# Side-chain substitutions in a minibinder against a Bacteroides GCN5-related N-acetyltransferase

The target is a GCN5-related N-acetyltransferase from Bacteroides.

Target sequence: MNIRDIKWVVKSFNELTSRELYKILHVRQEVFVLELQGYYQDIDYQDQKALHLLGFVKTELVAYTRIFPQNIIFSKSASFGRFLVVKEYRKEGVGHELMEQTFQVVEGLLEANAIEIEAQLYLKVFYEKYGFIMTGNSFINAGIPHIIMKKDL

Starting binder sequence: QRRRERVRLTDEEIEEQLEAFVDIFKELLEEDDDDDDDIDLDELTLDDFPEEIFDEFGVFGGPHGFQYDDDSQPMTFHRRFLRKVQRRLAQ

Folding the sequences together gives this model.
């Protein structure tokens, strides 16, 4: 698979067409709810406050995250969540490209100086490879340890 | 999620838990696929583990814990991993 086939699109909530929003919610339900078998409220009224980064192969949404400007989730930092790659495109470097596109949106479009995230502990080393550093705060959510990590840009 | 328990983890506790997560992940891969596995389980290290997790789960961010067990349905690989993590930490 040629990773250069992905078309990346960034839109605010109000710029999304109804069809684009439907695709986003569909893929989030498939991955975060059905595949993970977690019963939780994925649609949380935070989507209105985010930029939506979509990766398409032709008309298929294959990669996605939502990106929050600074001062929405964290004071003085941007953040992101709902970071996903659909099953058929995992193992092909798409997650790396999505991460790099996320940084480009934060630096170029939001002009933010830092990104903060709530990361599951088992992903600590993964995020460290992208320059995130643990900030010392941690918590357990639904039995899974989480840490706050920060990347300066 | 509704339940968040603040904890403080030492560097040693973090390292111990990360090593446990790698062991749990290896155990599940061994159980599910004994044939022609492209992953060398003997060489899977803490440094390689997070990309293997992403390759299997395809997710970062968002709510990542489970609210309850549902024994009426077969568990996916993702659910079994997180369930074993939860149980290990409860001990």
């Amino acid at each position: 698979m040629n990773i250069r086939d992905i078309k990346w699109v960034v839109k605010s909530f109000n710029e999304l067409t109804s069809r684009e929003l439907y695709k986003i919610l569909h893929v989030r339900q498939e991955v975060f709810v059905l595949e993970l078998q977690g019963y939780y409220q994925d649609i949380d009224y935070q989507d209105q406050k985010a930029l939506h980064l979509l990766g398409f192969v032709k008309t298929e949404l294959v990669a996605y995250t939502r990106i929050f400007p600074q001062n929405i989730i964290f004071s003085k930092s941007a953040s992101f969540g709902r970071f996903l790659v659909v099953k058929e495109y995992r193992k092909e470097g798409v997650g790396h490209e999505l991460m790099e596109q996320t940084f480009q949106v934060v630096e170029g479009l939001l002009e933010a100086n830092a990104i903060e995230i709530e990361a599951q502990l088992y992903l600590k080393v993964f995020y460290e490879k992208y320059g995130f550093i643990m900030t010392g705060n941690s918590f357990i959510n639904a039995g899974i340890p989480h840490i706050i990590m920060k990347k300066d840009l | 999620q509704r339940r968040r328990e603040r904890v403080r983890l030492t560097d040693e506790e973090i390292e111990e838990q990360l090593e446990a997560f790698v062991d749990i992940f290896k155990e599940l891969l061994e159980e599910d696929d004994d044939d022609d596995d492209d992953i060398d389980l003997d060489e899977l290290t803490l440094d390689d583990f997070p990309e293997e997790i992403f390759d299997e789960f395809g997710v970062f961010g968002g709510p990542h814990g489970f609210q309850y067990d549902d024994d009426s349905q077969p568990m996916t690989f993702h659910r079994r991993f997180l369930r074993k993590v939860q149980r290990r930490l409860a001990q």

All structures and effects described here come from comparing predicted complexes, and none is measured.

## 1. L18F

Leu18, in the binder's first helix, rests against target Leu121. Replacing it with phenylalanine causes a large predicted loss. The complex can no longer be modelled reliably, which suggests that a rigid ring does not fit where the smaller leucine does.

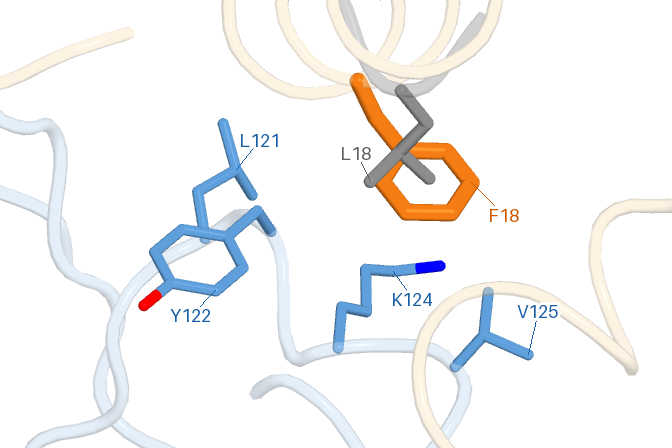
L18F near target Leu121 and Tyr122, with the old side chain gray, the new one orange and target residues blue. The close-ups each come from a single predicted structure, whose polar contacts are dashed; the description keeps to bonds found in a majority of the models.

## 2. D55E

In the second helix, binder Asp55 lies against target Lys91. Substitution with glutamate leaves computed binding essentially unchanged. Glu55 keeps the charge and the lysine contact, so the extra methylene seems to matter little.

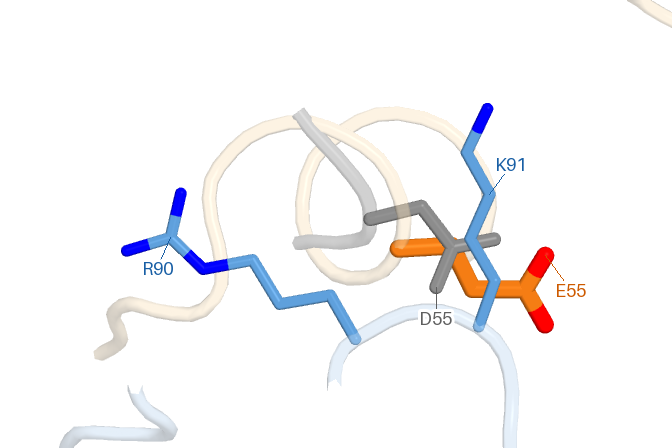
D55E beside target Arg90 and Lys91.

## 3. R3I

Arg3, in the binder's N-terminal loop, only grazes target Ile140, Asn141 and Ala142. Isoleucine here is predicted to be tolerated. It stays equally peripheral, probably explaining the indifference to charge.

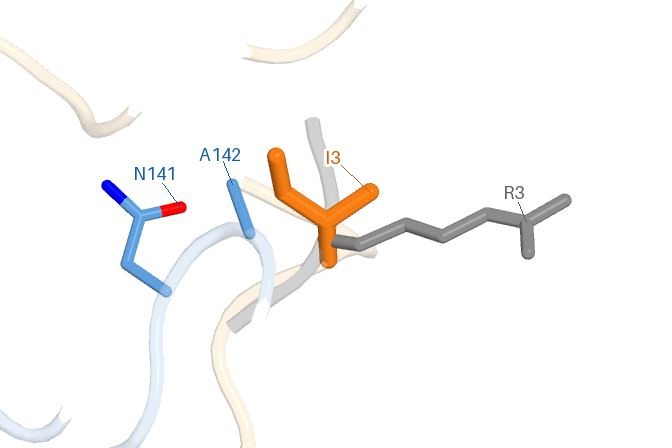
R3I near target Asn141 and Ala142.

## 4. R4K, F49Y, I53Q and F57Y

Binder Arg4 forms a salt bridge with target Glu118 and touches Phe139. In the second helix, Phe49 and Ile53 meet target Tyr122, while the Phe57 backbone hydrogen-bonds to target Arg90.

Together, the four substitutions are computed to be strongly unfavorable, and no dependable binding mode emerges. Shortening the basic side chain or adding polarity around Tyr122 could be responsible, but the effects cannot be separated.

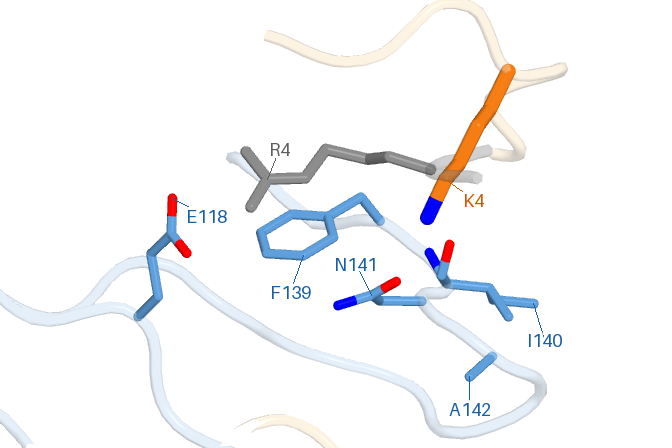
R4K, overlaid on the earlier pose, near target Glu118 and Phe139.

## 5. G62I

Gly62, in the binder's long loop after the second helix, makes only glancing contact with target Arg82 and Gln120. With isoleucine in its place, computed binding goes up, and this variant becomes the current lead.

Ile62 nestles against target Gln120, Ile144 and His146, and its backbone hydrogen-bonds to Asn141. The branched side chain probably fills space that glycine leaves empty. Nearby contacts also shift: binder Gln67 gains hydrogen bonds to target Tyr39, while binder His64 loses its bond to target Gln120.

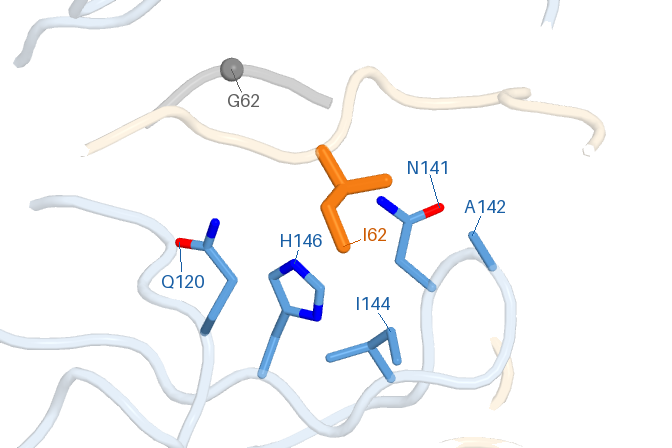
G62I among target Gln120, Ile144 and His146, with the old binder overlaid on the new pose.

## 6. P63A

The neighboring binder residue, Pro63, sits against target Phe32 and Tyr40. Alanine is predicted to be severely damaging, leaving the binder's placement uncertain. Proline may both stiffen the loop and offer these aromatic residues a surface that a methyl group cannot match.

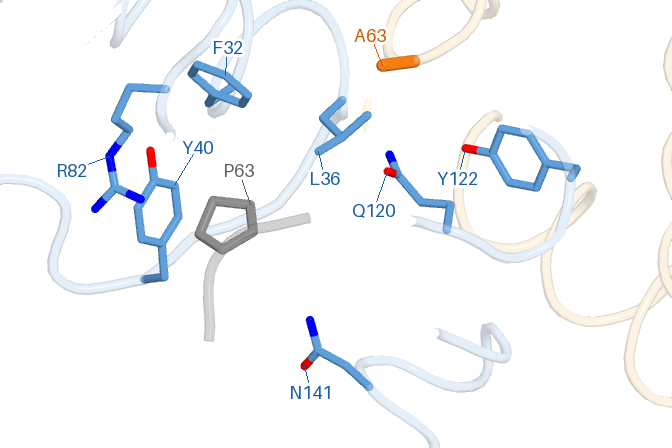
P63A, overlaid on the earlier pose, near target Phe32 and Tyr40.

## 7. D55E

Binder Asp55, still touching target Lys91, is changed to glutamate in the Ile62 background. The predicted effect is neutral. The lysine contact persists, suggesting that either acid serves.

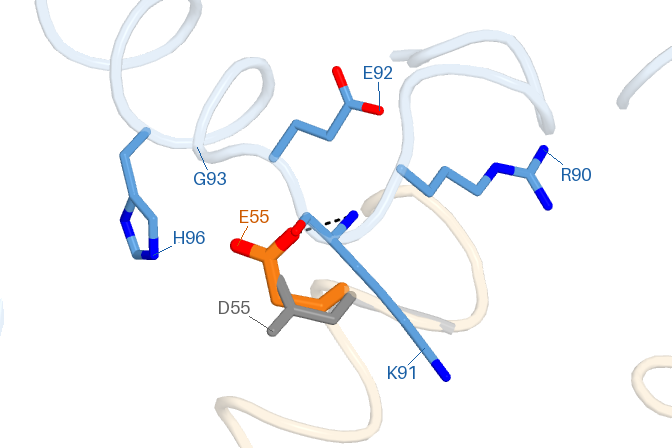
D55E near target Lys91 and His96.

## 8. D48E

Asp48, in the binder's second helix, has no consistent partner on the target. Computed binding holds level with glutamate. The longer side chain finds no partner either, as expected of a position outside the interface.

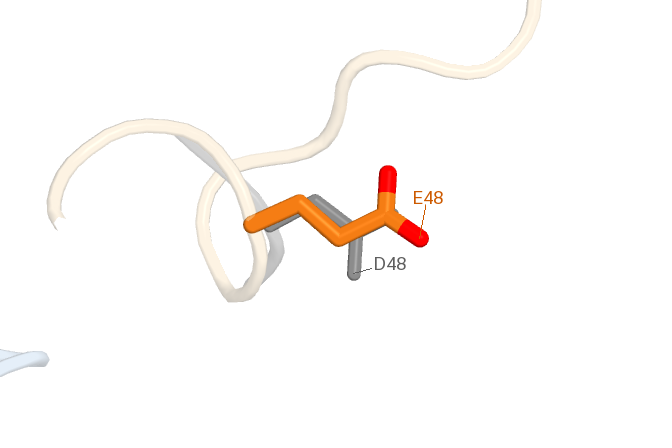
D48E, with no target residue close enough to be drawn.

## 9. D55Y

This variant replaces binder Asp55, the neighbor of target Lys91, with tyrosine. Computed binding goes down sharply.

Tyr55 reaches target Gly95 and Phe126 and hydrogen-bonds to Tyr130, but it leaves Lys91. Meanwhile, binder Phe49 loses target Tyr122, and binder Pro50 loses target Val125 and Phe126. Since glutamate is tolerated, the likely problem is lost charge or a ring that displaces the helix.

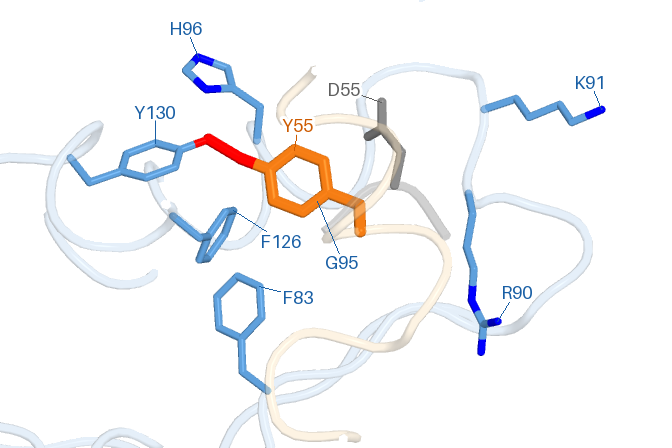
D55Y among target Lys91, Gly95, Phe126 and Tyr130.

## 10. P50Q

Pro50, in the binder's second helix, lies against target Val125 and Phe126. Glutamine is predicted to be tolerated, and the current lead stands.

Gln50 retains those contacts, adds target Leu123, and hydrogen-bonds to the backbone of Tyr122, Val125 and Phe126. Losses elsewhere may offset this, including that between binder Phe54 and target Phe83.

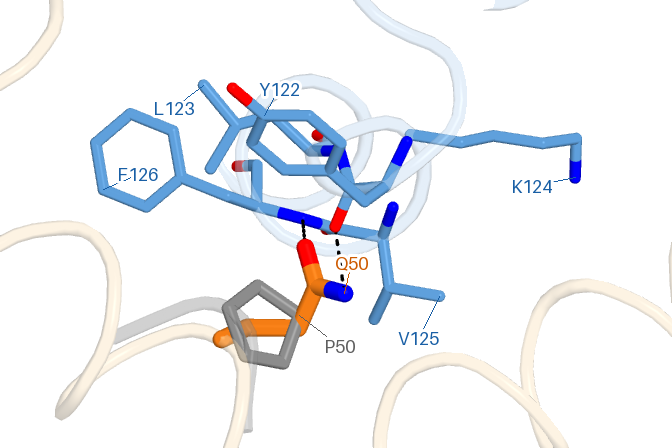
P50Q beside target Tyr122, Leu123, Val125 and Phe126.

## 11. Q17L, P50Q, V59I and F60L

In the current lead, binder Gln17 in the first helix touches target Leu121, and Pro50 meets target Val125 and Phe126. Two binder loop residues are only loosely engaged: Val59 near target Phe83 and Leu84, and Phe60 near target Phe32, Phe83 and Gln120.

The combined variant outperforms in silico, and all four substitutions are carried forward. Leu17 stays on target Leu121, Gln50 repeats its hydrogen bonds, and Ile59 contacts target Phe32 and Leu84. Leu60 settles among target Phe83, Met99, Phe126 and Tyr127, pairing its backbone with that of Phe83. Closer hydrophobic packing is a plausible explanation. P50Q alone is neutral, but no single substitution can be credited.

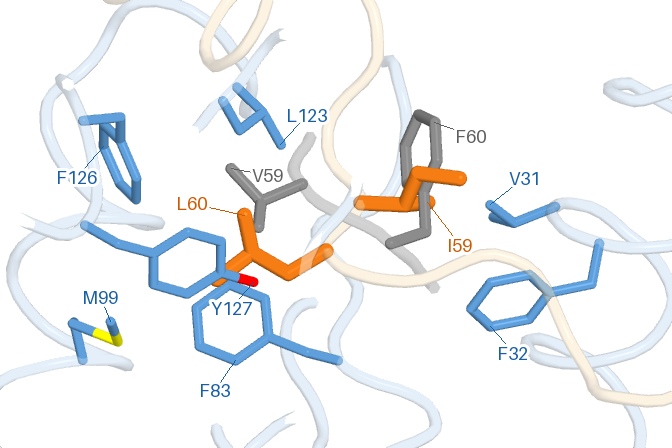
F60L and V59I among target Phe32, Phe83, Met99, Phe126 and Tyr127.

## 12. H64Q

Binder loop residue His64 now merely brushes target Tyr40 and Asn141. Glutamine brings neither a predicted gain nor a loss. Its contacts are just as faint, so the imidazole appears dispensable.

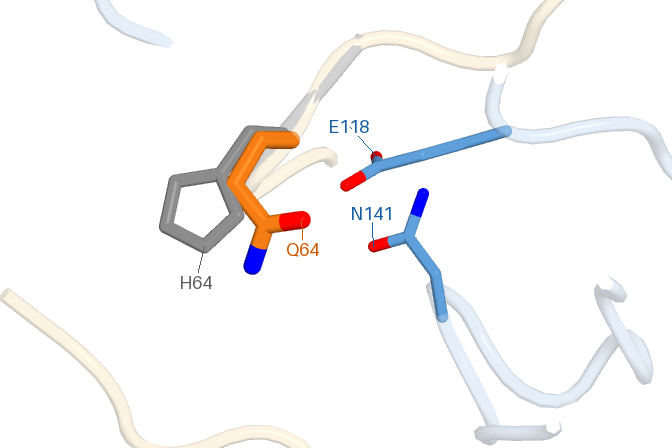
H64Q near target Glu118 and Asn141.

## 13. R79D

Arg79, in the binder's third helix, leans on target Gln37. The aspartate variant underperforms badly in silico.

Asp79 scarcely reaches target Leu36 and Gln37, and the distant second helix loses contacts with target His96 and Leu123. Shortening the side chain and reversing its charge may unsettle an already acidic binder, although the local contacts do not explain those remote changes.

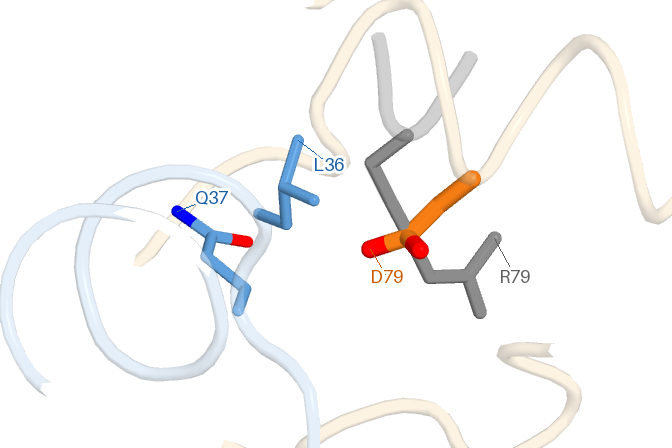
R79D beside target Leu36 and Gln37.

## 14. F81M

Also in the third helix, binder Phe81 contacts target Tyr122. Methionine produces a large predicted loss, with no trustworthy arrangement of the complex. A flexible chain may be a poor replacement for the flat ring, whether against the tyrosine or within the binder's own fold.

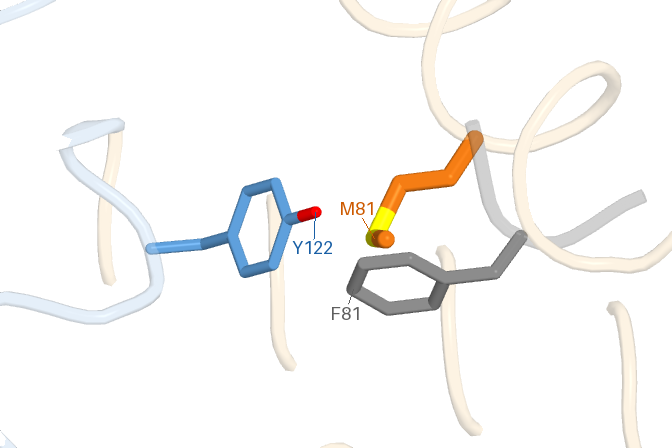
F81M beside target Tyr122.

## 15. D47E

Asp47, in the binder's second helix, touches target Lys129. Lengthening it to glutamate is predicted to be advantageous, making this variant the current lead.

Glu47 forms a salt bridge with Lys129 and also rests on target Val125. The added methylene probably brings the carboxylate within pairing distance while supplying some nonpolar surface. Elsewhere, binder Leu18 gains contact with target Leu121 and Lys124.

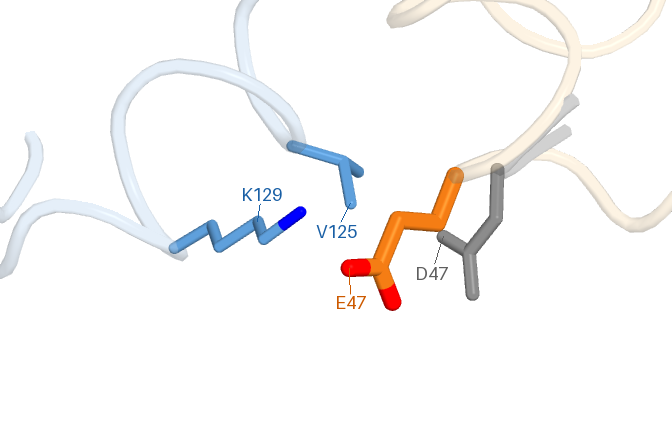
D47E beside target Val125 and Lys129.

## 16. F21L

In the first helix, binder Phe21 spans target Leu121, Tyr122 and Pro145. Leucine is computed to be unfavorable. Leu21 retains only Tyr122, and the binder's N-terminal loop loses contacts along target Ser138 to Ile140. Leucine appears too small to bridge the patch.

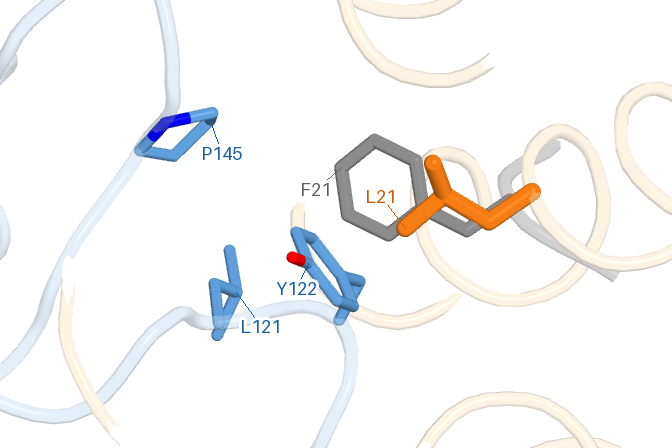
F21L near target Leu121, Tyr122 and Pro145.

## 17. D55E

Binder Asp55, still against target Lys91, is exchanged for glutamate in the Glu47 background. Computed binding stays about the same, so aspartate is retained. Glu55 adds hydrogen bonds to the Lys91 backbone and to target His96, but such polar contacts may do little more than replace bonds to water.

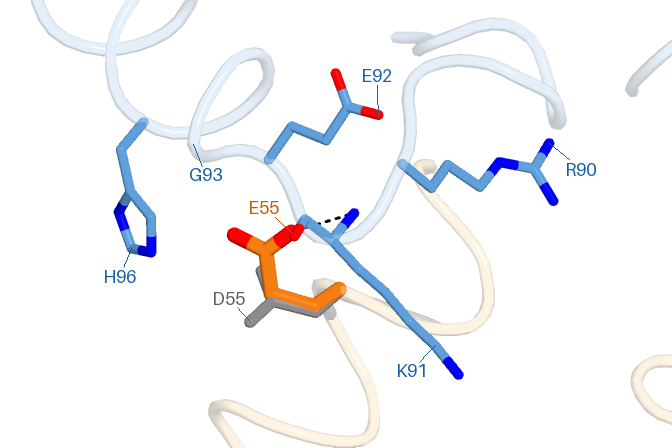
D55E near target Lys91 and His96.

## 18. E56Y

Next along the second helix, binder Glu56 lies against target Lys91 and forms a salt bridge with it. Tyrosine is predicted to be highly damaging. Tyr56 only skims target Arg90 and Lys91, and binder Glu47 and Gln50 lose target Val125 and Tyr122, respectively. The ion pair probably helps hold the helix in place.

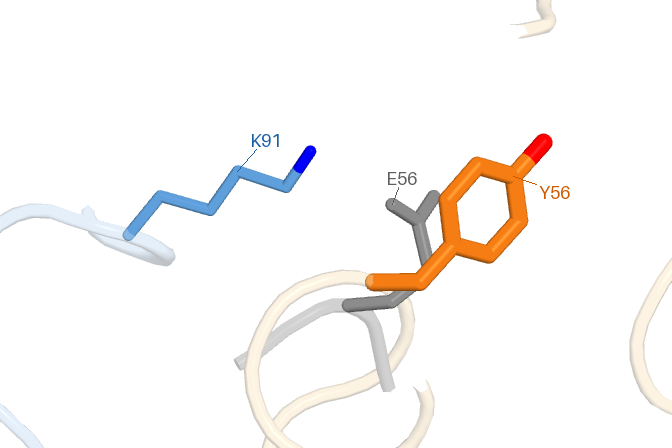
E56Y beside target Lys91.

## What the target wants from a binder

The best design is variant 15, which carries Q17L, D47E, P50Q, V59I, F60L and G62I. Its interface is modelled with confidence, and its computed binding is far above that of the starting design.

Final binder sequence: QRRRERVRLTDEEIEELLEAFVDIFKELLEEDDDDDDDIDLDELTLEDFQEEIFDEFGILGIPHGFQYDDDSQPMTFHRRFLRKVQRRLAQ

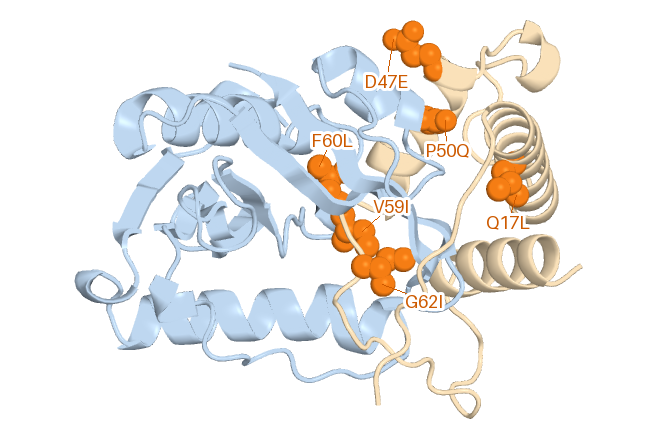
The final complex, with the target pale blue, the binder pale orange and the substituted side chains as orange spheres.

The predictions favor well-fitted nonpolar side chains. In the binder's loop, these are isoleucine at 62 against target Ile144 and His146, and proline at 63 against target Phe32 and Tyr40. Ile59 and Leu60 also fit the hydrophobic surface around target Phe32 and Phe83, although their support comes only from a combined variant. Around target Leu121 and Tyr122, the preference is for leucine at binder position 18 and phenylalanine at 21 and 81.

The target's lysines call for acids: glutamate at binder position 47 for Lys129, and glutamate at 56 with either acid at 55 for Lys91. Binder Arg79 is best kept beside target Gln37, whereas positions 3, 48 and 64 accept the substitutions tried.

The predictions argue against tyrosine in place of the acids at 55 and 56, a ring at 18, aspartate at 79, and removal of the rings at 21, 63 and 81. Extra hydrogen bonds alone, as at 50 and 55, do not ensure a predicted gain.